The target is the UPAR/Ly6 domain of CD59 glycoprotein from Pongo abelii.

Target sequence: LQCYSCPNPTADCKTAVNCSSGFDACLITKAGLRVYNQCWKFEHCTFNEVTTRLKESELTYHCCKKDLCNINEQLENGGTSLS

Starting antibody Fv, with its heavy (H:) and light (L:) chains each numbered sequentially: VH: QVQLVQSGAEVKKPGASVKVSCKASGYTYTNLTMHWVRQAPGQGLEWMGRILPIAGIPKYAPRLQDRVTMTRDTSTSTVYMELSSLRSEDTAVYYCARGRNFFDAFAYWGQGTTVTVSS VL: DVVMTQSPLSLPVTLGQPASISCKSSQSADDPDRRFTINWFQQRPGQSPRRLIYEITKRSSGVPDRFSGSGSGTDFTLKISRVEAEDVGVYYCMQESDTTYTFGQGTRLEIK

Backbone model:
């Protein structure tokens, strides 16, 4: 599985990595203006796990299972192009 | 397709409270932030606050934080904004707004709810 | 608190000509302790607001490329390269921080 992964929060993470064994999801998280992109475990896609691991108390997040899916342009569904 | 449908117009007396609802339908990402914005007659936009719908965590504009409460009901996909101790200057159209994604946070707007505060 | 000051407050423009709206923040975007970004909104007569620009320069989905945003520090600009009749309305800048959002007072764009 390939995910976007950046060591520091950035609004425009463009670094792609091959996830290590055991990571079956990509994560994108927004806490205020901080945006996190990383490989993740789908079983840990919960508010409590994400807030605890990122040390952020107020956030929104999305987990997905397709290559490079953890980017803003890939979050939209519903029939228009993902642009 | 995402739609935000708000409750109907309200007429209130000073000192009363009002609770406006905003029901979301047709959206895939239920954890996207819901914002409340108001507009007094002939005036500009004022951000009132937002709520994280899944966690139920609100954040309010400092000017209003003593009088505003935002809540949600995840089972009905509905968010509520309650404003207490109403004054004549609270007369406005109240909008809920929500994103398509994390960065396009104001892509969808409700139709607006007119609240009139008069003696 | 943050104040967002727009200029001009009223902007009459000839169809097909460019338009430019300025927004000044009381707080610098370069301050590492008080990070923020800028959004731009359009409100057509009788309609709900619509976001045009986020993160200073990025167009929202479905926004024509004649709209562009720029700026840094305390000074930010929305440009319309060629004004069309459908562009009539009020334009707002908005500062977005970790905690709060602040609108400017608005700029009324009219066709003269």
């Amino acid at each position: 599985l390939q995910c976007y992964s950046c060591p520091n929060p950035t609004a425009d993470c463009k670094t792609a990595v091959n996830c290590s064994s055991g990571f079956d999801a990509c994560l994108i998280t927004k806490a205020g203006l901080r945006v996190y992109n990383q490989c993740w475990k789908f079983e840990h896609c919960t508010f409590n796990e994400v807030t605890t691991r990122l040390k952020e108390s107020e956030l929104t997040y999305h987990c997905c299972k397709k290559d490079l899916c953890n980017i803003n342009e890939q979050l939209e569904n519903g029939g228009t192009s993902l642009s | 397709q995402v739609q935000l449908v708000q409750s109907g117009a309200e007429v209130k007396k000073p000192g009363a409270s009002v609770k406006v609802s905003c029901k979301a339908s047709g959206y895939t990402y239920t954890n996207l932030t819901m914002h409340w914005v108001r507009q007094a007659p002939g005036q500009g936009l004022e951000w009132m606050g937002r709520i994280l719908p899944i966690a139920g965590i609100p954040k309010y504009a400092p000017r209003l934080q003593d009088r505003v409460t935002m809540t949600r009901d995840t089972s009905t996909s509905t968010v509520y904004m309650e404003l207490s101790s109403l004054r004549s200057e609270d007369t406005a159209v109240y909008y809920c707004a929500r994103g398509r994604n994390f960065f396009d946070a104001f892509a969808y707007w409700g139709q607006g709810t007119t609240v009139t505060v008069s003696s | 608190d943050v104040v967002m000051t727009q200029s001009p407050l009223s902007l009459p423009v000839t169809l097909g000509q460019p338009a430019s709206i300025s927004c000044k923040s009381s707080q610098s975007a370069d301050d590492p302790d008080r990070r923020f970004t800028i959004n731009w909104f359009q409100q057509r007569p009788g309609q709900s607001p619509r976001r045009l620009i986020y993160e200073i320069t990025k167009r929202s989905s479905g926004v024509p490329d004649r709209f562009s945003g720029s700026g840094s520090g305390t000074d930010f600009t929305l440009k319309i390269s060629r004004v069309e009749a459908e562009d009539v309305g009020v334009y707002y800048c908005m500062q977005e921080s970790d905690t709060t959002y602040t609108f400017g007072q608005g700029t009324r764009l009219e066709i003269k």

All structures and binding outcomes here are computed, not measured.

## Design 1

Problem: In the starting template, H:Asn31 hydrogen-bonds to the backbone of target Tyr61, H:Ala55 rests on target Phe47, and H:Tyr29 has no stable contact. Does H:Y29S/H:N31Q/H:A55G reduce affinity?

Solution: No, predicted affinity seems steady, and the template stays. The variant cannot be placed reliably on the target, so its contacts are unknown.

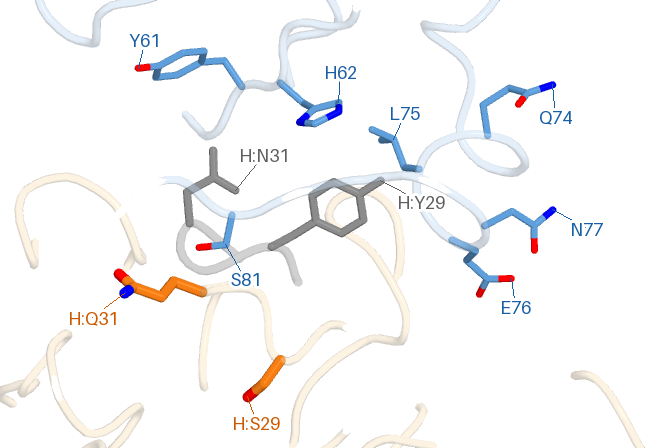
H:N31Q and H:Y29S near target Tyr61, His62 and Leu75, with old side chains gray, new ones orange and target residues blue. Each close-up shows one of several predicted models, with close polar atoms joined by dashes; the text counts only contacts that most of the models share.

## Design 2

Problem: H:Arg100 forms a salt bridge with target Glu76. Can H:R100E be regarded as beneficial for binding?

Solution: No, it is predicted to be detrimental and is dropped. No dependable pose emerges, but reversing the charge plausibly turns attraction to Glu76 into repulsion.

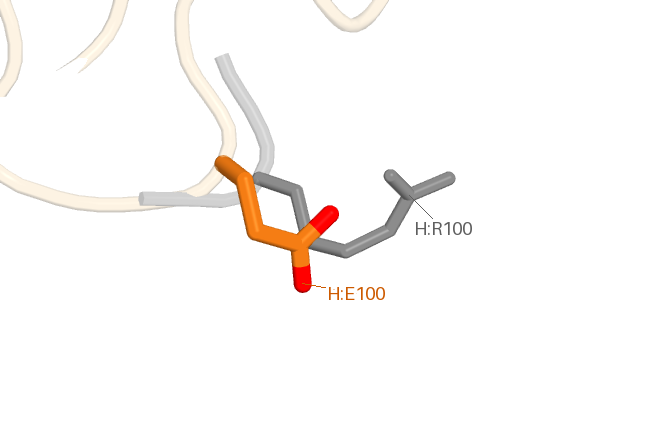
H:R100E, with the template overlaid on the new pose and no target residue close enough to draw.

## Design 3

Problem: H:Ile57 lies against target Phe47 and Glu58, and L:Glu55 grazes Ala11. L:Asp98 touches target Gly32, hydrogen-bonds to the Leu33 backbone and pairs with Arg34. What would you expect H:I57H/L:E55F/L:D98Q to do to binding?

Solution: Probably weaken it, so the template stands. The new contacts are uncertain. Neutral glutamine cannot keep the salt bridge to Arg34, though any of the three changes could contribute.

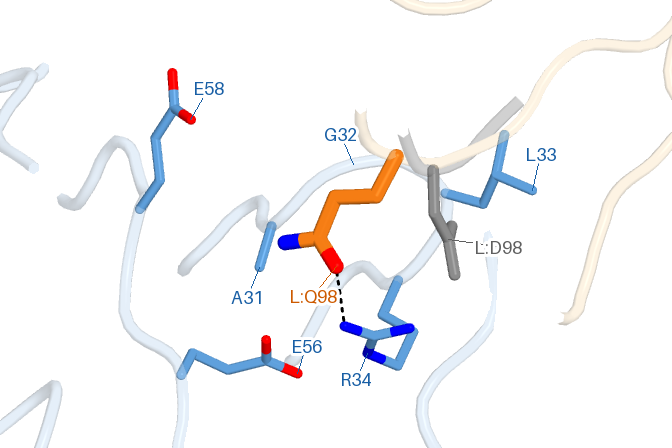
L:D98Q with target Gly32, Leu33 and Arg34.

## Design 4

Problem: L:Glu55 skims target Ala11, L:Glu96 leans on Leu33, and L:Asp98 holds the Gly32 to Arg34 loop. Does L:E55L/L:E96L/L:D98V lower affinity?

Solution: Yes, computed affinity decreases, and the changes are discarded. The pose is unresolved, but replacing three acids with hydrophobic residues probably suits the target's basic Lys30 and Arg34 poorly.

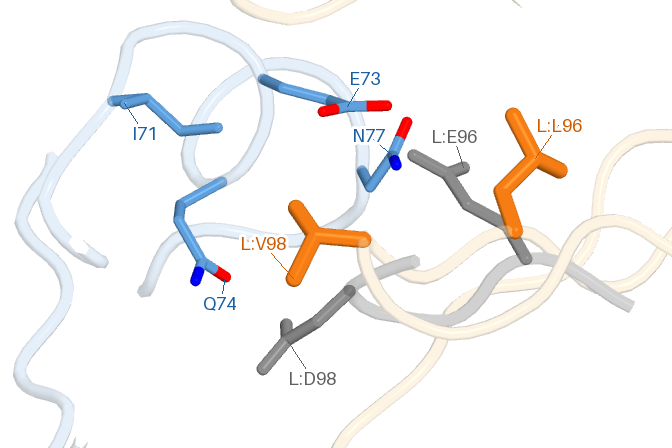
L:D98V and L:E96L near target Ile71, Glu73 and Gln74, with the template overlaid on the new pose.

## Design 5

Problem: H:Phe102 nestles among target Ile28, Thr29, Lys30, Thr60, Tyr61 and Leu75. H:Ala55 meets Phe47, while H:Tyr29 lacks a regular partner. Is H:Y29L/H:A55M/H:F102Q beneficial for engaging the target?

Solution: No, it is modelled as detrimental, and the template remains. Without a trustworthy pose, one can only suspect that polar glutamine fails to replace the ring's broad packing across the target's strands.

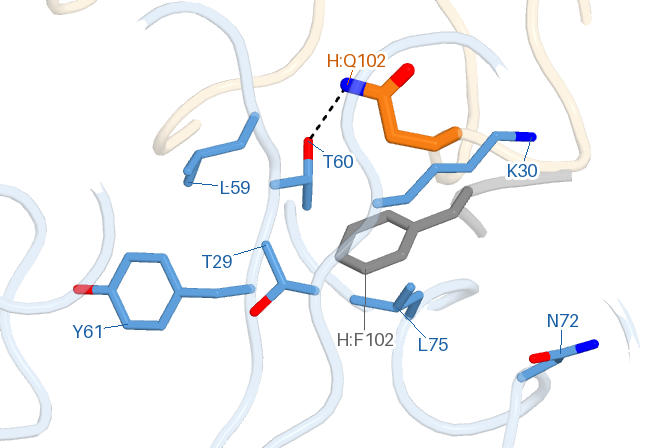
H:F102Q with target Thr29, Lys30, Tyr61 and Leu75.

## Design 6

Problem: H:Phe102, in CDR-H3, covers the target patch around Ile28, Tyr61 and Leu75. What should H:F102I alone do to binding strength, if anything?

Solution: Probably weaken it, so the template keeps phenylalanine. The variant's placement is uncertain. Isoleucine is also hydrophobic, but it is smaller and branched and may cover the patch less fully.

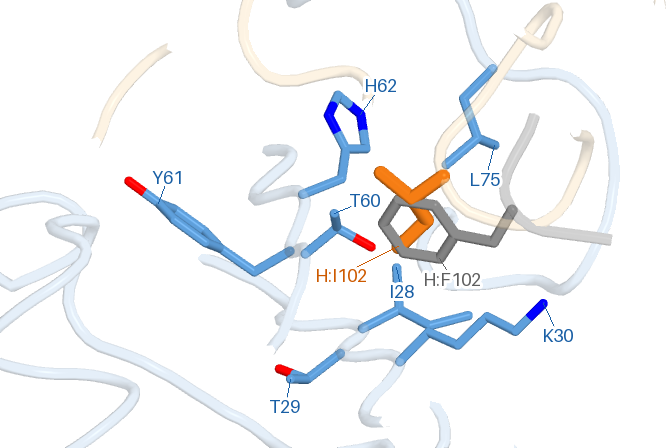
H:F102I with target Ile28, Thr60, Tyr61 and Leu75.

## Design 7

Problem: Beside H:Phe102 and its patch around target Ile28, H:Phe103 presses against Lys30, Val35 and Asn72. Does H:F102Q/H:F103L reduce affinity?

Solution: Yes, predicted affinity falls, and the pair is set aside. No reliable contacts are available. Losing both rings may thin the central packing, but the two effects cannot be separated.

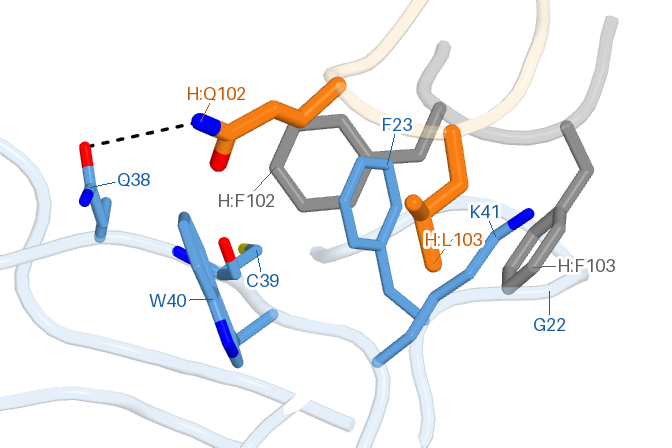
H:F102Q/H:F103L near target Phe23, Gln38 and Trp40, with the template overlaid on the new pose.

## Design 8

Problem: H:Leu52 in CDR-H2 sits against target Glu58, and L:Ser97 in CDR-L3 brushes Leu33. Can H:L52W/L:S97F be considered helpful?

Solution: No, it is expected to harm binding, leaving the template unchanged. The binding geometry is unclear, though two bulky rings may crowd places that accommodate smaller side chains.

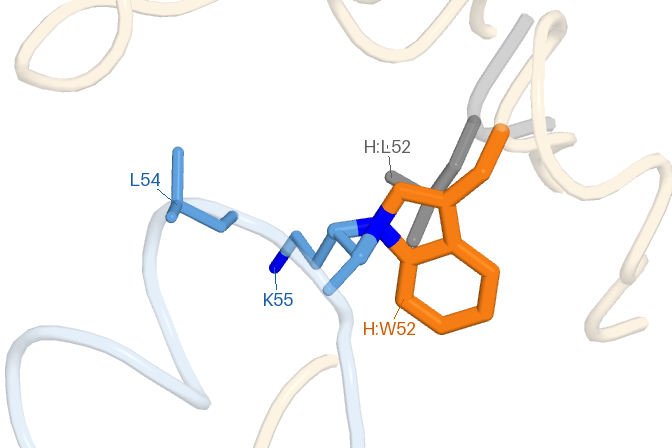
H:L52W near target Leu54 and Lys55, with the template overlaid on the new pose.

## Design 9

Problem: H:Tyr29 has no lasting contact, H:Asn31 bonds to the target's Tyr61 backbone, and H:Phe102 covers the Ile28 patch. How would you expect H:Y29Q/H:N31M/H:F102E to affect binding?

Solution: It probably weakens binding and is not kept. The pose is doubtful, but methionine lacks asparagine's hydrogen-bonding amide, and burying glutamate on a largely nonpolar patch is likely costly.

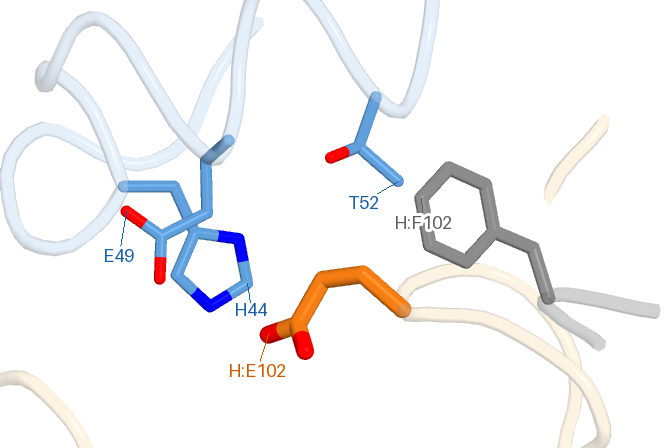
H:F102E near target His44, Glu49 and Thr52, with the template overlaid on the new pose.

## Design 10

Problem: H:Ile54 in CDR-H2 makes no consistent contact, while H:Phe102 spans the target strands carrying Ile28 and Tyr61. Does H:I54E/H:F102I reduce affinity?

Solution: No, predicted affinity increases, and this becomes the template. H:Glu54 lies against target Phe47 and Tyr61, hydrogen-bonding to Tyr61 and the Phe47 backbone. H:Ile102 keeps the ring's partners except Lys30. H:Asn31 and H:Phe103 gain packing, while H:Arg100 loses its packing against Glu76 and H:Asn101 releases Asn72. Since H:F102I alone fares worse in design 6, the gain points to H:Glu54, which probably supplies an extra anchor.

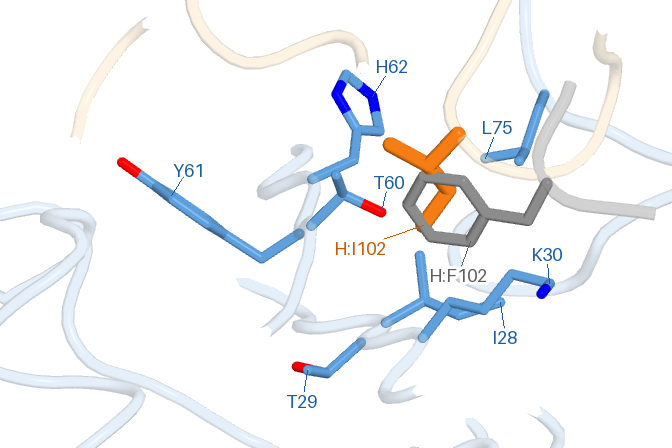
H:F102I among target Ile28, Thr29, Thr60, Tyr61 and Leu75.

## Design 11

Problem: H:Arg100 now rests on target Asn77 and shares a backbone hydrogen bond with Gly78. H:Ile102 occupies the Ile28 patch. Is H:R100H/H:I102Q beneficial?

Solution: No, it is predicted to be strongly detrimental and is rejected. Its contacts cannot be assigned. Histidine's shorter reach may matter, and the loss fits the other designs with a polar residue at H:102, although all carry additional changes.

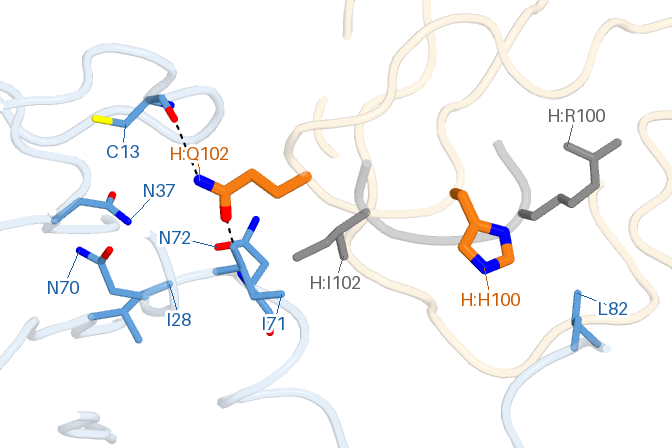
H:R100H/H:I102Q near target Ile28, Asn37 and Asn72, with the template overlaid on the new pose.

## Design 12

Problem: H:Phe103 contacts target Ile28, Lys30, Val35, Asn72 and Leu75. Neither H:Ala105 nor L:Arg34 steadily touches the target. What would you expect from H:F103L/H:A105E/L:R34E?

Solution: Probably much stronger binding, and all three changes enter the template. H:Leu103 keeps the same partners, H:Glu105 just reaches target Lys30, and L:Glu34 has no stable contact. H:Leu52 gains target Leu59, while H:Glu54 loses its bond to the Phe47 backbone. Added negative charge may complement the target's Lys30 and Arg34, but no single change can be credited.

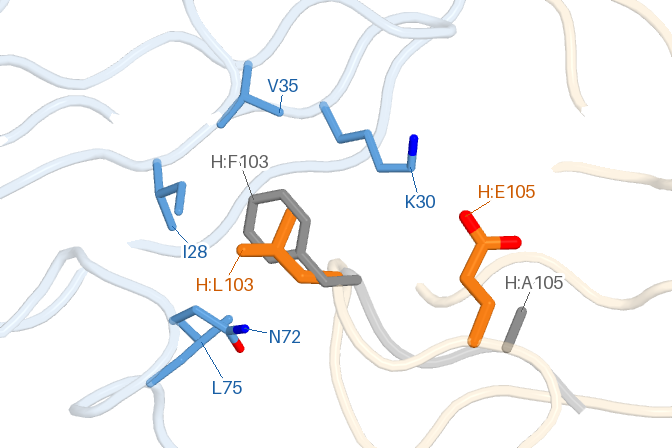
H:F103L/H:A105E with target Ile28, Lys30, Val35, Asn72 and Leu75.

## Design 13

Problem: H:Thr28 hydrogen-bonds to the backbone of target Gly78, L:Ser97 grazes Leu33, and L:Asp98 engages Gly32, the Leu33 backbone and Arg34. Does H:T28L/L:S97W/L:D98V lower affinity?

Solution: Yes, computed affinity drops sharply, so the template is retained. H:Leu28 meets target Thr80 and Leu82, and its neighbours gain contacts on that tail. However, L:Trp97 finds no steady partner, L:Val98 only brushes Gly32 and Leu33, and H:Lys59 loses its salt bridge to target Glu58. The lost polar anchors probably outweigh the new packing.

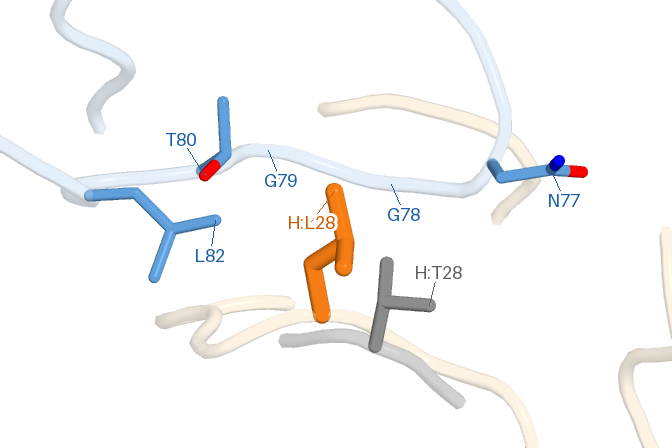
H:T28L with target Gly78, Thr80 and Leu82.

## Design 14

Problem: H:Pro53 in CDR-H2 has no persistent target contact. Can H:P53I be regarded as beneficial?

Solution: Yes, it is predicted to help slightly and is kept. H:Ile53 has no steady partner either, while H:Tyr29 shifts from target His62 to Thr80. The contacts do not clearly explain the gain; removing proline may let the loop relax.

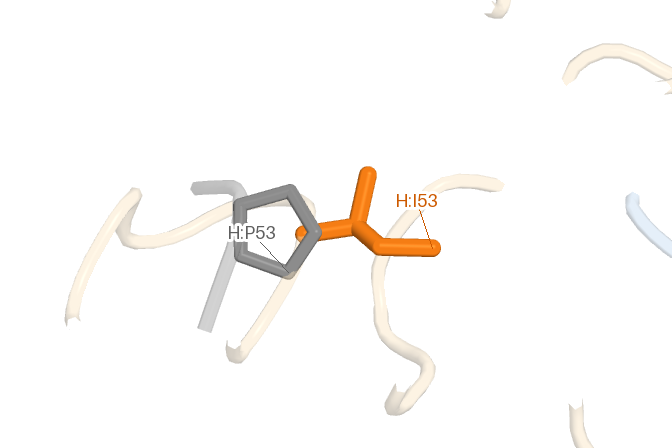
H:P53I, with no target residue close enough to draw.

## What the predictions favor

Design 14 is the best overall and is predicted to bind far better than the start. It carries H:P53I/H:I54E/H:F102I/H:F103L/H:A105E/L:R34E.

Final sequence: VH: QVQLVQSGAEVKKPGASVKVSCKASGYTYTNLTMHWVRQAPGQGLEWMGRILIEAGIPKYAPRLQDRVTMTRDTSTSTVYMELSSLRSEDTAVYYCARGRNILDEFAYWGQGTTVTVSS VL: DVVMTQSPLSLPVTLGQPASISCKSSQSADDPDERFTINWFQQRPGQSPRRLIYEITKRSSGVPDRFSGSGSGTDFTLKISRVEAEDVGVYYCMQESDTTYTFGQGTRLEIK

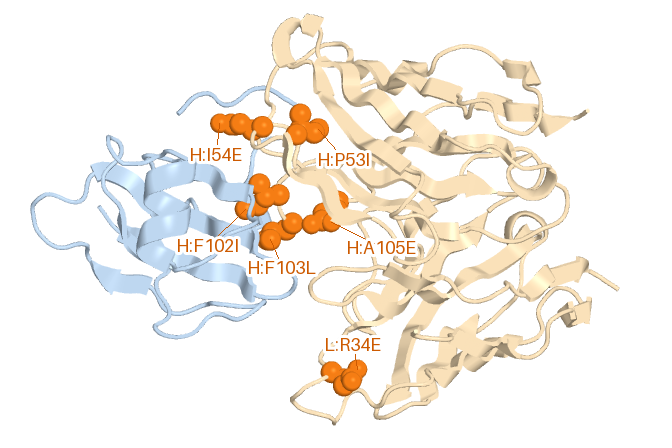
The final complex, with the target pale blue, the binder pale orange and side chains that differ from the start as orange spheres.

The predictions favor hydrophobic side chains at H:102 and H:103, covering target Ile28, Val35, Tyr61 and Leu75. Isoleucine and leucine serve alongside their accompanying changes, although H:F102I alone is unfavorable.

Around that centre, they favor matched charges. In the final model, H:Glu105 and L:Glu96 pair with target Lys30, L:Asp98 with Arg34, and H:Arg50 and H:Lys59 with Glu58. Glutamate is favored at H:54, where it first appears beside target Phe47 and Tyr61, though it is not among the final model's steady contacts. H:Asn31 bonds to the Tyr61 backbone, while H:Arg100 and CDR-H1 hold the target's tail from Asn77 to Thr80.

The predictions argue against an acid at H:100. On the evidence of combined changes, they also discourage polar residues at H:102, loss of the acid at L:98, and bulky rings at H:52 or L:97.